# Refining a nanobody against a DUF928 domain-containing protein

The target was a DUF928 domain-containing protein from Chroococcales.

Target sequence: MKKLFISVLVAALSISYEIEAQTIQNKKKITFSAPTNRKRIPQQISSSMSRGCQRNLPKVTLLTPPEFVGTTTSKQTEVFIYFQEKPTNSPIYLTLSKFDESQAIIEKQVEIAQEGVTKIQLPIELEVDQIYQWSITLVCQSHPKRIDENEEVSGLIERVDLPPVLSRKINQASTWEQANLYASQGIWHESLKFTQNTPQFNELLKQVGIKIEKRQI

Starting nanobody, numbered sequentially along the chain: QVQLVESGGGLVQAGGSLKVSCAASGRTDSIAATAWFRQAPGKEREFVSGILPLGSTYYADSVKGRFTISRDNTKNTVSLQMDSLKPEDTAVYYCAASEEYLIKYDKPSDYDYWGQGTQVTVSS

Computed backbone of the complex, before any changes:
Amino acid sequence: MKKLFISVLVAALSISYEIEAQTIQNKKKITFSAPTNRKRIPQQISSSMSRGCQRNLPKVTLLTPPEFVGTTTSKQTEVFIYFQEKPTNSPIYLTLSKFDESQAIIEKQVEIAQEGVTKIQLPIELEVDQIYQWSITLVCQSHPKRIDENEEVSGLIERVDLPPVLSRKINQASTWEQANLYASQGIWHESLKFTQNTPQFNELLKQVGIKIEKRQI
Amino acid sequence: QVQLVESGGGLVQAGGSLKVSCAASGRTDSIAATAWFRQAPGKEREFVSGILPLGSTYYADSVKGRFTISRDNTKNTVSLQMDSLKPEDTAVYYCAASEEYLIKYDKPSDYDYWGQGTQVTVSS
Repeated sequence: MKKLFISVLVAALSISYEIEAQTIQNKKKITFSAPTNRKRIPQQISSSMSRGCQRNLPKVTLLTPPEFVGTTTSKQTEVFIYFQEKPTNSPIYLTLSKFDESQAIIEKQVEIAQEGVTKIQLPIELEVDQIYQWSITLVCQSHPKRIDENEEVSGLIERVDLPPVLSRKINQASTWEQANLYASQGIWHESLKFTQNTPQFNELLKQVGIKIEKRQI
Repeated sequence: QVQLVESGGGLVQAGGSLKVSCAASGRTDSIAATAWFRQAPGKEREFVSGILPLGSTYYADSVKGRFTISRDNTKNTVSLQMDSLKPEDTAVYYCAASEEYLIKYDKPSDYDYWGQGTQVTVSS
């Protein structure tokens, strides 16, 4: 009986510590500081009106700033998307092209395991100081040769150099400190990466005006 | 793992047209890019045209406006329609496929799979 009582007490204290640690993490504030030299997105890129597939395709949102070019410092660049519901009957492609070039340089099928947020690693290393257009294309299966029935959502991304001061700080930093450093430097994609599964992820989305619509029944 | 088979080559007069086709079999879902190359006698293999899974296309300058690459995903077939043919288009045409995502499409060494080739001869 004493051994069982002590084990139950230790388990209860461990659960209380984990709850308190999660509460402290949830109260941390993060602020994204858009760089003064940020590049604005041309109006024509931000609007598209296409006839979708005759089938009802799931809604996708790119988790990238809608009014300026989101940046990354990573050689192995990761982007985030949000699906309102899990796609089940539509091939999904990531497409990537240099800005102002009409032809895609990459067309990669991606797997979407669930609704909500999905992280996608770009399959190439981006050139520093080059703006790329990236897109998610939902393929309509009703007719393979009718590309105009596919649905596409596009955004811009630019790889920039990692400032030397930030590089040194990151090598010594916790996950929270990395997120805060990237956000304070206006580096979008790594701000999202290091806030995954925290309330600060959604706070960053709100700060740049990204709107997510959750599925309604 | 991927097999490529070309067809449709032959003899045609200058100014004529010919269509070559490349049928893919095996693990075709792993293909990131498909391209046509050609090799004339005594020359190095040169890029002609390429196509990506969603239909983005690339052309060498020497064939732009005369050649059209296309894909039929239901048949796993990539075709090259060659119009306004010239004697300098005479070559063995090779279909090639890569499983790797490429930034440049014109390097033969970047392609993992090759067909046996099909002869195209353009007479003057």

All structures and binding effects were computed rather than measured, so they may be mistaken.

## L102->W

The first mutant put tryptophan in place of the nanobody's L102, a CDR3 residue that only grazed target I105 and I106. It ranked far lower than the starting design, which remained the incumbent, the best design so far. No reliable binding pose emerged, suggesting that light contact did not mean room for a large ring.

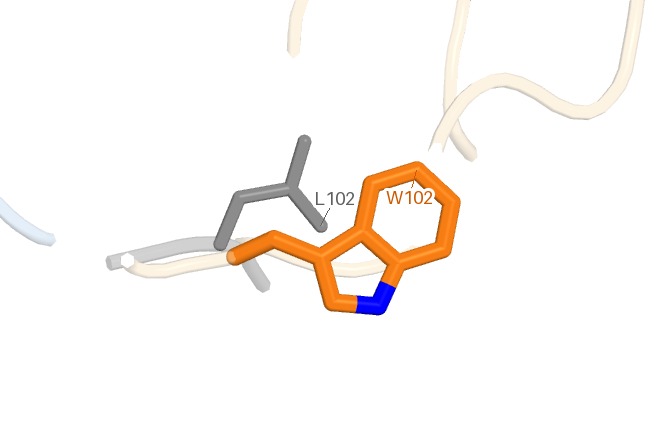
L102->W, with the old side chain gray and the new one orange; target residues, blue in close-ups, were too distant to draw. Only one of the repeated predictions is pictured each time, with dashes for its possible hydrogen bonds; some don't hold up in repeat predictions, and the text doesn't count them.

## L54->H

Histidine replaced L54 in CDR2, where leucine lay against target Y93, E107 and T137 and hydrogen-bonded to E107 through its backbone. Predicted affinity fell sharply. The mutant could not be placed with confidence, perhaps because a flat, polar ring could not reproduce leucine's nonpolar packing.

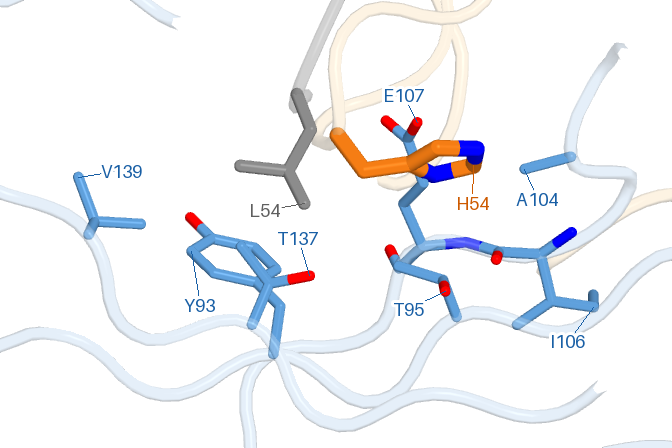
L54->H beside target Y93, E107 and T137.

## S109->E

The nanobody's S109, in CDR3, had no lasting contact with the target and was changed to glutamate. This mutant ranked higher and became the incumbent, so E109 was carried forward. The glutamate found no steady partner either, leaving the predicted gain unexplained by contacts.

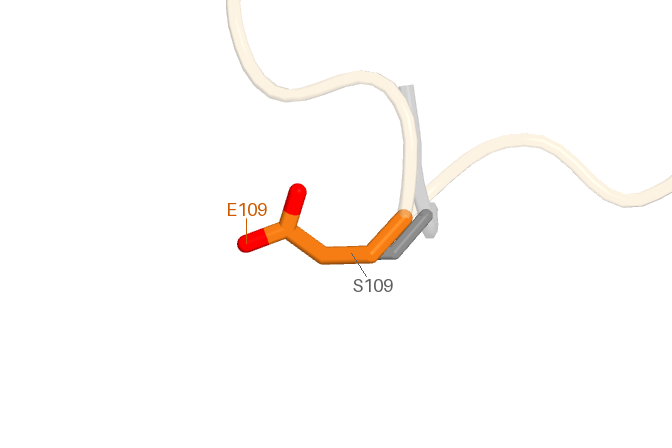
S109->E, with no target residue near enough to draw.

## L52->R

Arginine took the place of CDR2 residue L52, which rested on target I105 and E107. The result was a large predicted loss, with no dependable pose. Although arginine can pair with glutamate, crowding a long, charged side chain against the target's hydrophobic I105 probably outweighed any such attraction.

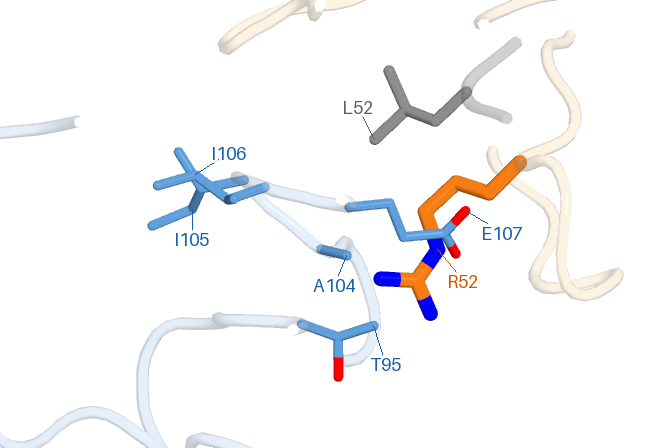
L52->R near target I105, I106 and E107.

## L54->M, S56->F and L102->Y

This mutant combined methionine at nanobody position 54, phenylalanine at 56 and tyrosine at 102. L54 had contacted target Y93, E107 and T137, S56 had hydrogen-bonded to E107, and L102 had brushed I105 and I106. The combination ranked far below the incumbent, and its placement was uncertain. Losing the serine hydroxyl or adding bulk may have mattered, but no replacement could be singled out.

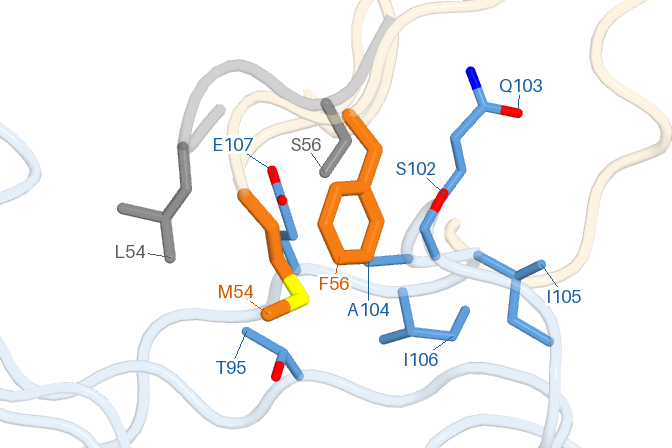
L54->M and S56->F with target Q103, A104 and E107.

## L54->T

Threonine was substituted for the nanobody's L54, the leucine nestled against target Y93, E107 and T137. Predicted affinity fell steeply, and no convincing complex formed. Being shorter and more polar, threonine probably could not cover the same surface.

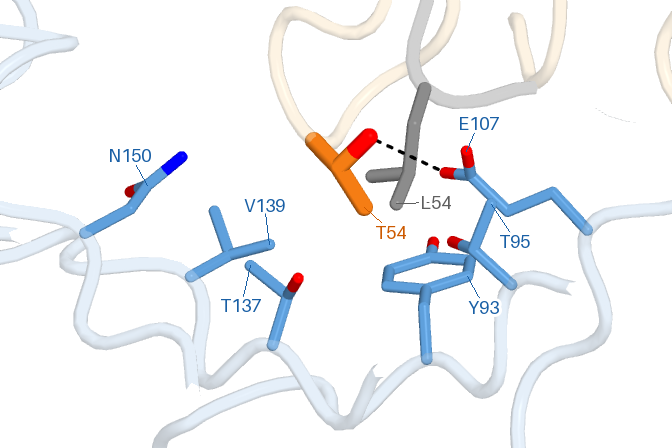
L54->T among target Y93, E107, T137 and V139.

## Y58->S

In CDR2, Y58 leaned on target Q103 and hydrogen-bonded to the backbone of A104. Replacing it with serine brought a large predicted loss and left the pose unresolved. Serine retained a hydroxyl, but likely lacked the reach to make that bond and the surface to cover the glutamine.

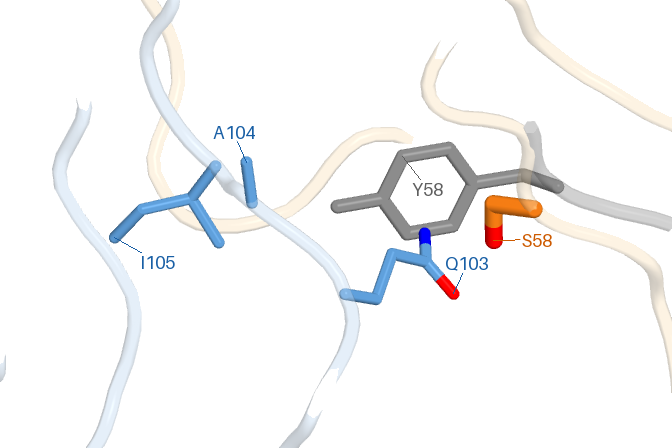
Y58->S alongside target Q103, A104 and I105.

## L54->R, S56->D and Y105->W

Arginine and aspartate entered CDR2 while tryptophan entered CDR3. The nanobody's L54 had met target Y93, E107 and T137, and its S56 had bonded to E107. Its Y105 had lain against target I105 and hydrogen-bonded to that residue's backbone.

The mutant ranked far lower and had no trustworthy pose. Repulsion between the new aspartate and target E107 was one plausible cause, though the other replacements could also have contributed.

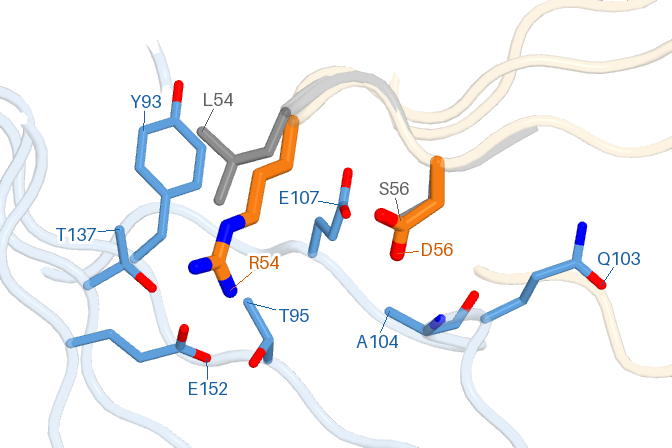
L54->R and S56->D near target Y93, E107 and T137.

## G55->M

Methionine replaced G55, a CDR2 glycine whose backbone hydrogen-bonded to target E107. The predicted loss was large. That bond disappeared, and the methionine lay against target I147, outside the incumbent's main contact patch. Glycine permits backbone shapes that other residues resist, so adding a side chain may have distorted the loop or displaced the nanobody.

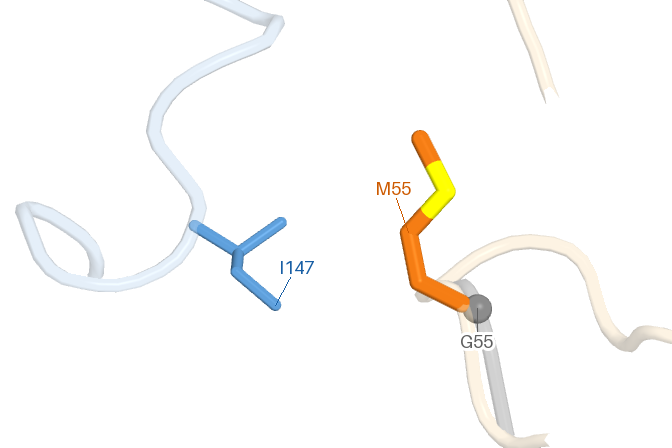
G55->M with target I147.

## Y105->V

The nanobody's Y105, which pressed against target I105 and hydrogen-bonded to its backbone, became valine. Predicted affinity fell a long way, and the binding mode was unclear. Valine was hydrophobic but had neither the hydroxyl nor the length of tyrosine, which likely cost both bonding and packing.

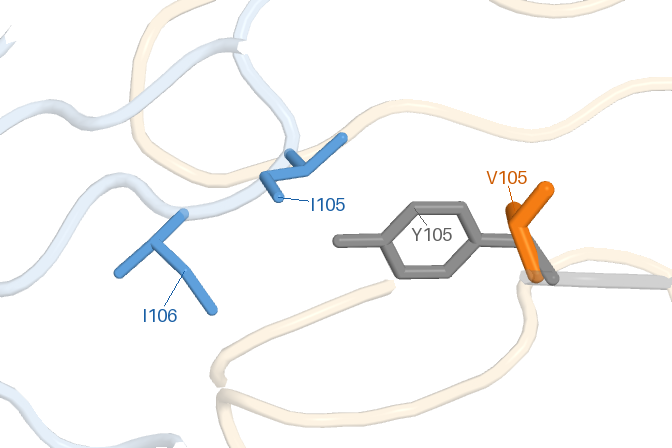
Y105->V next to target I105 and I106.

## T34->S, S56->L and Y58->L

Serine replaced CDR1 residue T34, which had no regular target contact, and leucines replaced two CDR2 residues. Of those, S56 had bonded to target E107, while Y58 had touched Q103 and bonded to the A104 backbone. Together they gave a large predicted loss, without a credible pose. Leucine side chains cannot form hydrogen bonds, a possible explanation, although the individual effects were not separated.

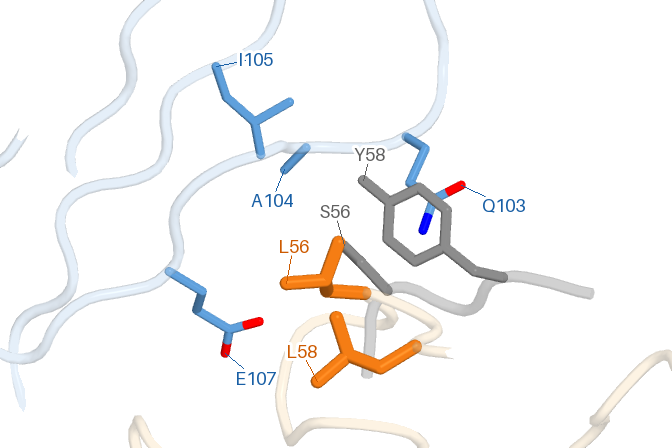
S56->L and Y58->L beside target Q103, A104 and E107.

## L102->P

Proline was tried in place of the nanobody's L102, which lightly touched target I105 and I106. This mutant ranked far lower and could not be positioned reliably. Proline restricts the backbone and removes an amide hydrogen. Considered alongside tryptophan, it suggested that this leucine helped maintain the shape of CDR3.

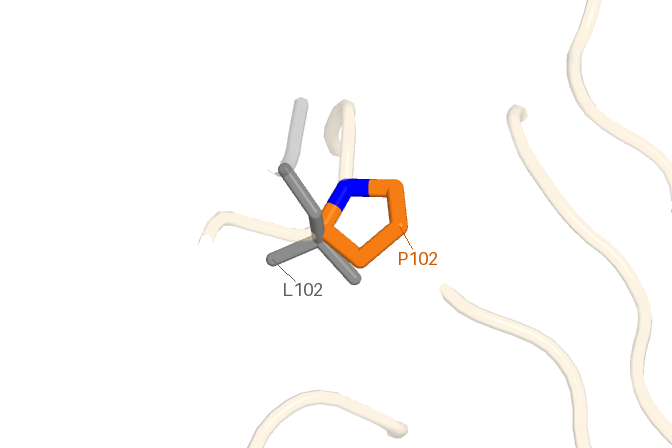
L102->P, with no target residue within drawing distance.

## S56->I, Y58->F and Y105->T

Isoleucine, phenylalanine and threonine replaced nanobody S56, Y58 and Y105, which had hydrogen-bonded to target E107, the A104 backbone and the I105 backbone, respectively. Predicted affinity fell heavily, and no clear pose was found. Positions 56 and 58 lost their hydroxyls while position 105 lost reach, so the polar contacts may have given way together.

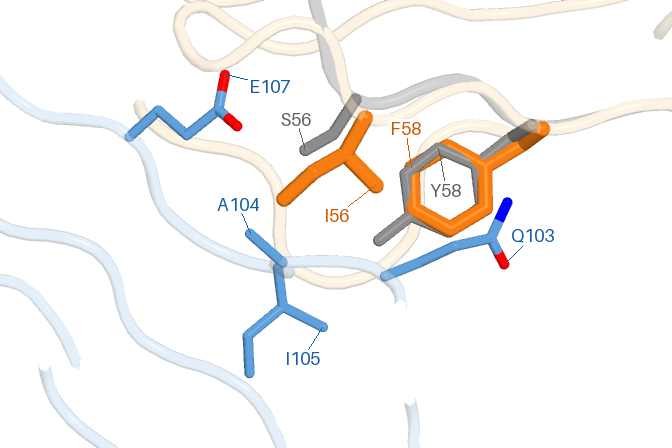
S56->I and Y58->F with target Q103, A104 and E107.

## I103->M

In the incumbent, CDR3 residue I103 only skimmed target I105 and I124. Changing it to methionine produced a predicted gain, and the new incumbent carried both M103 and E109. The methionine settled against target I105, I124, E127 and Y132. Its longer, unbranched side chain probably followed this partly hydrophobic surface better than isoleucine could.

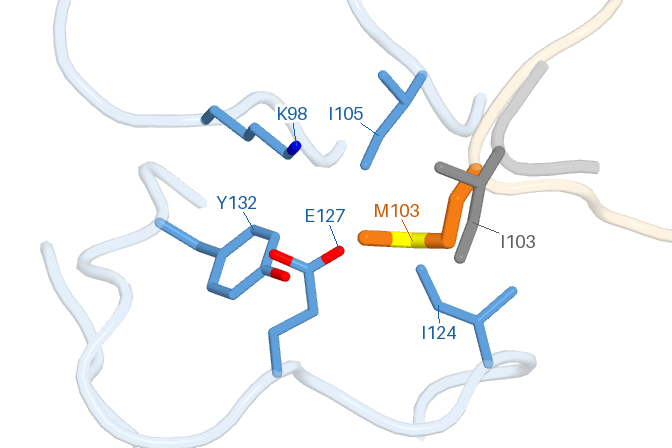
I103->M among target I105, I124, E127 and Y132.

## Y58->H, S98->L and Y101->W

Histidine replaced the nanobody's Y58, which touched target Q103 and bonded to the A104 backbone. In CDR3, leucine replaced S98, which lacked steady target contacts, and tryptophan replaced Y101, which rested on target I106, K108 and P123. Predicted affinity rose, and all three replacements joined the incumbent.

H58 kept the bond to target A104 but lost the Q103 packing, and L98 still had no steady target partner. W101 retained tyrosine's contacts and added target E107. Nanobody S56 and T57 also gained backbone hydrogen bonds to target E107 and Q103, respectively. Broader aromatic packing and a better-seated CDR2 may both have helped, but no replacement was tested alone.

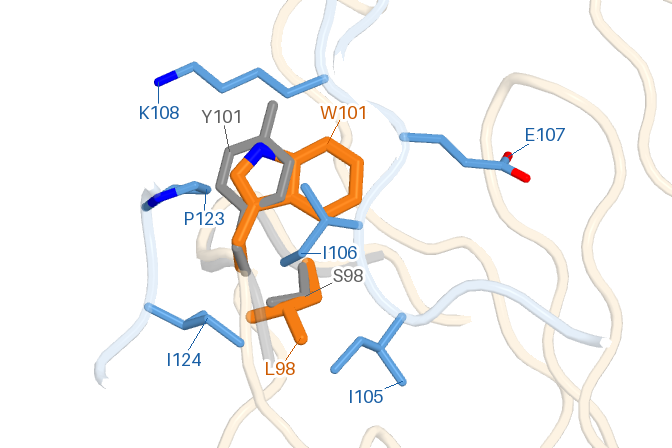
Y101->W and S98->L with target I106, E107, K108 and P123.

## L54->V, G55->I and S56->Y

Valine, isoleucine and tyrosine replaced consecutive CDR2 residues that all hydrogen-bonded to target E107. L54 also lay against target Y93, E107 and T137, while S56 touched target Q103 and A104 and bonded to the latter's backbone. The mutant ranked far below the incumbent and had no secure pose. Branched and bulky side chains probably disrupted the turn around the glutamate, though their separate roles remained unknown.

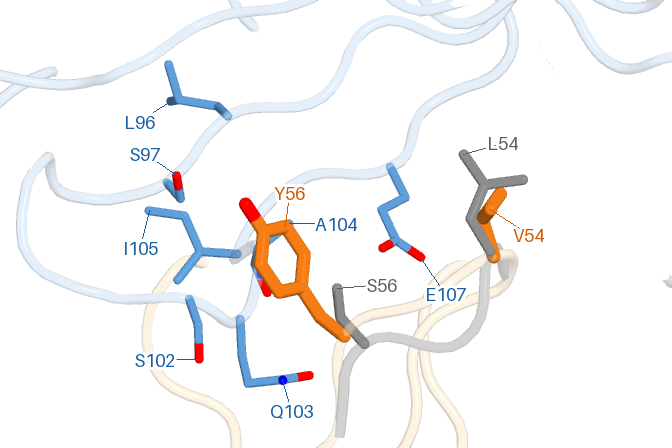
S56->Y and L54->V near target Q103, A104 and E107.

## The final design

The best design carried Y58->H, S98->L, Y101->W, I103->M and S109->E. It ranked far higher than the starting nanobody, and its interface was predicted with confidence.

Final sequence: QVQLVESGGGLVQAGGSLKVSCAASGRTDSIAATAWFRQAPGKEREFVSGILPLGSTHYADSVKGRFTISRDNTKNTVSLQMDSLKPEDTAVYYCAALEEWLMKYDKPEDYDYWGQGTQVTVSS

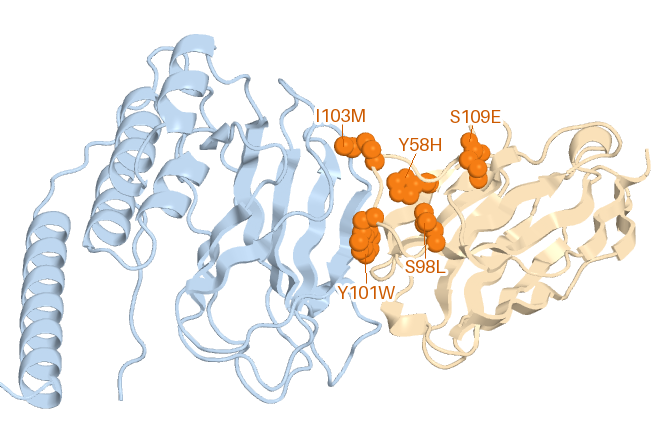
The final complex, with the target pale blue, the nanobody pale orange and the replaced side chains as orange spheres.

## What this target wanted from a binder

The predictions favored a CDR2 that surrounded target E107 with hydrogen bonds and nonpolar packing: leucines at 52 and 54, glycine at 55 and serine at 56, with the backbone of T57 bonding to target Q103. Nanobody position 58 appeared to need a polar ring, tyrosine or histidine, that could reach the target's A104 backbone.

In CDR3, they favored an aromatic residue at 101 against target I106, K108 and P123, a flexible methionine at 103 against target I124, E127 and Y132, and tyrosine at 105 to engage target I105. Nanobody L102 was worth keeping despite its slight contact, and E109 helped for no evident reason.

The replacements to avoid, judging by their predicted losses, were charged or polar residues in place of the CDR2 leucines, bulk at 55 or 56, short side chains at 58 or 105, and large rings or proline at 102. Position 56 was only ever changed in combination, so its requirements were less certain.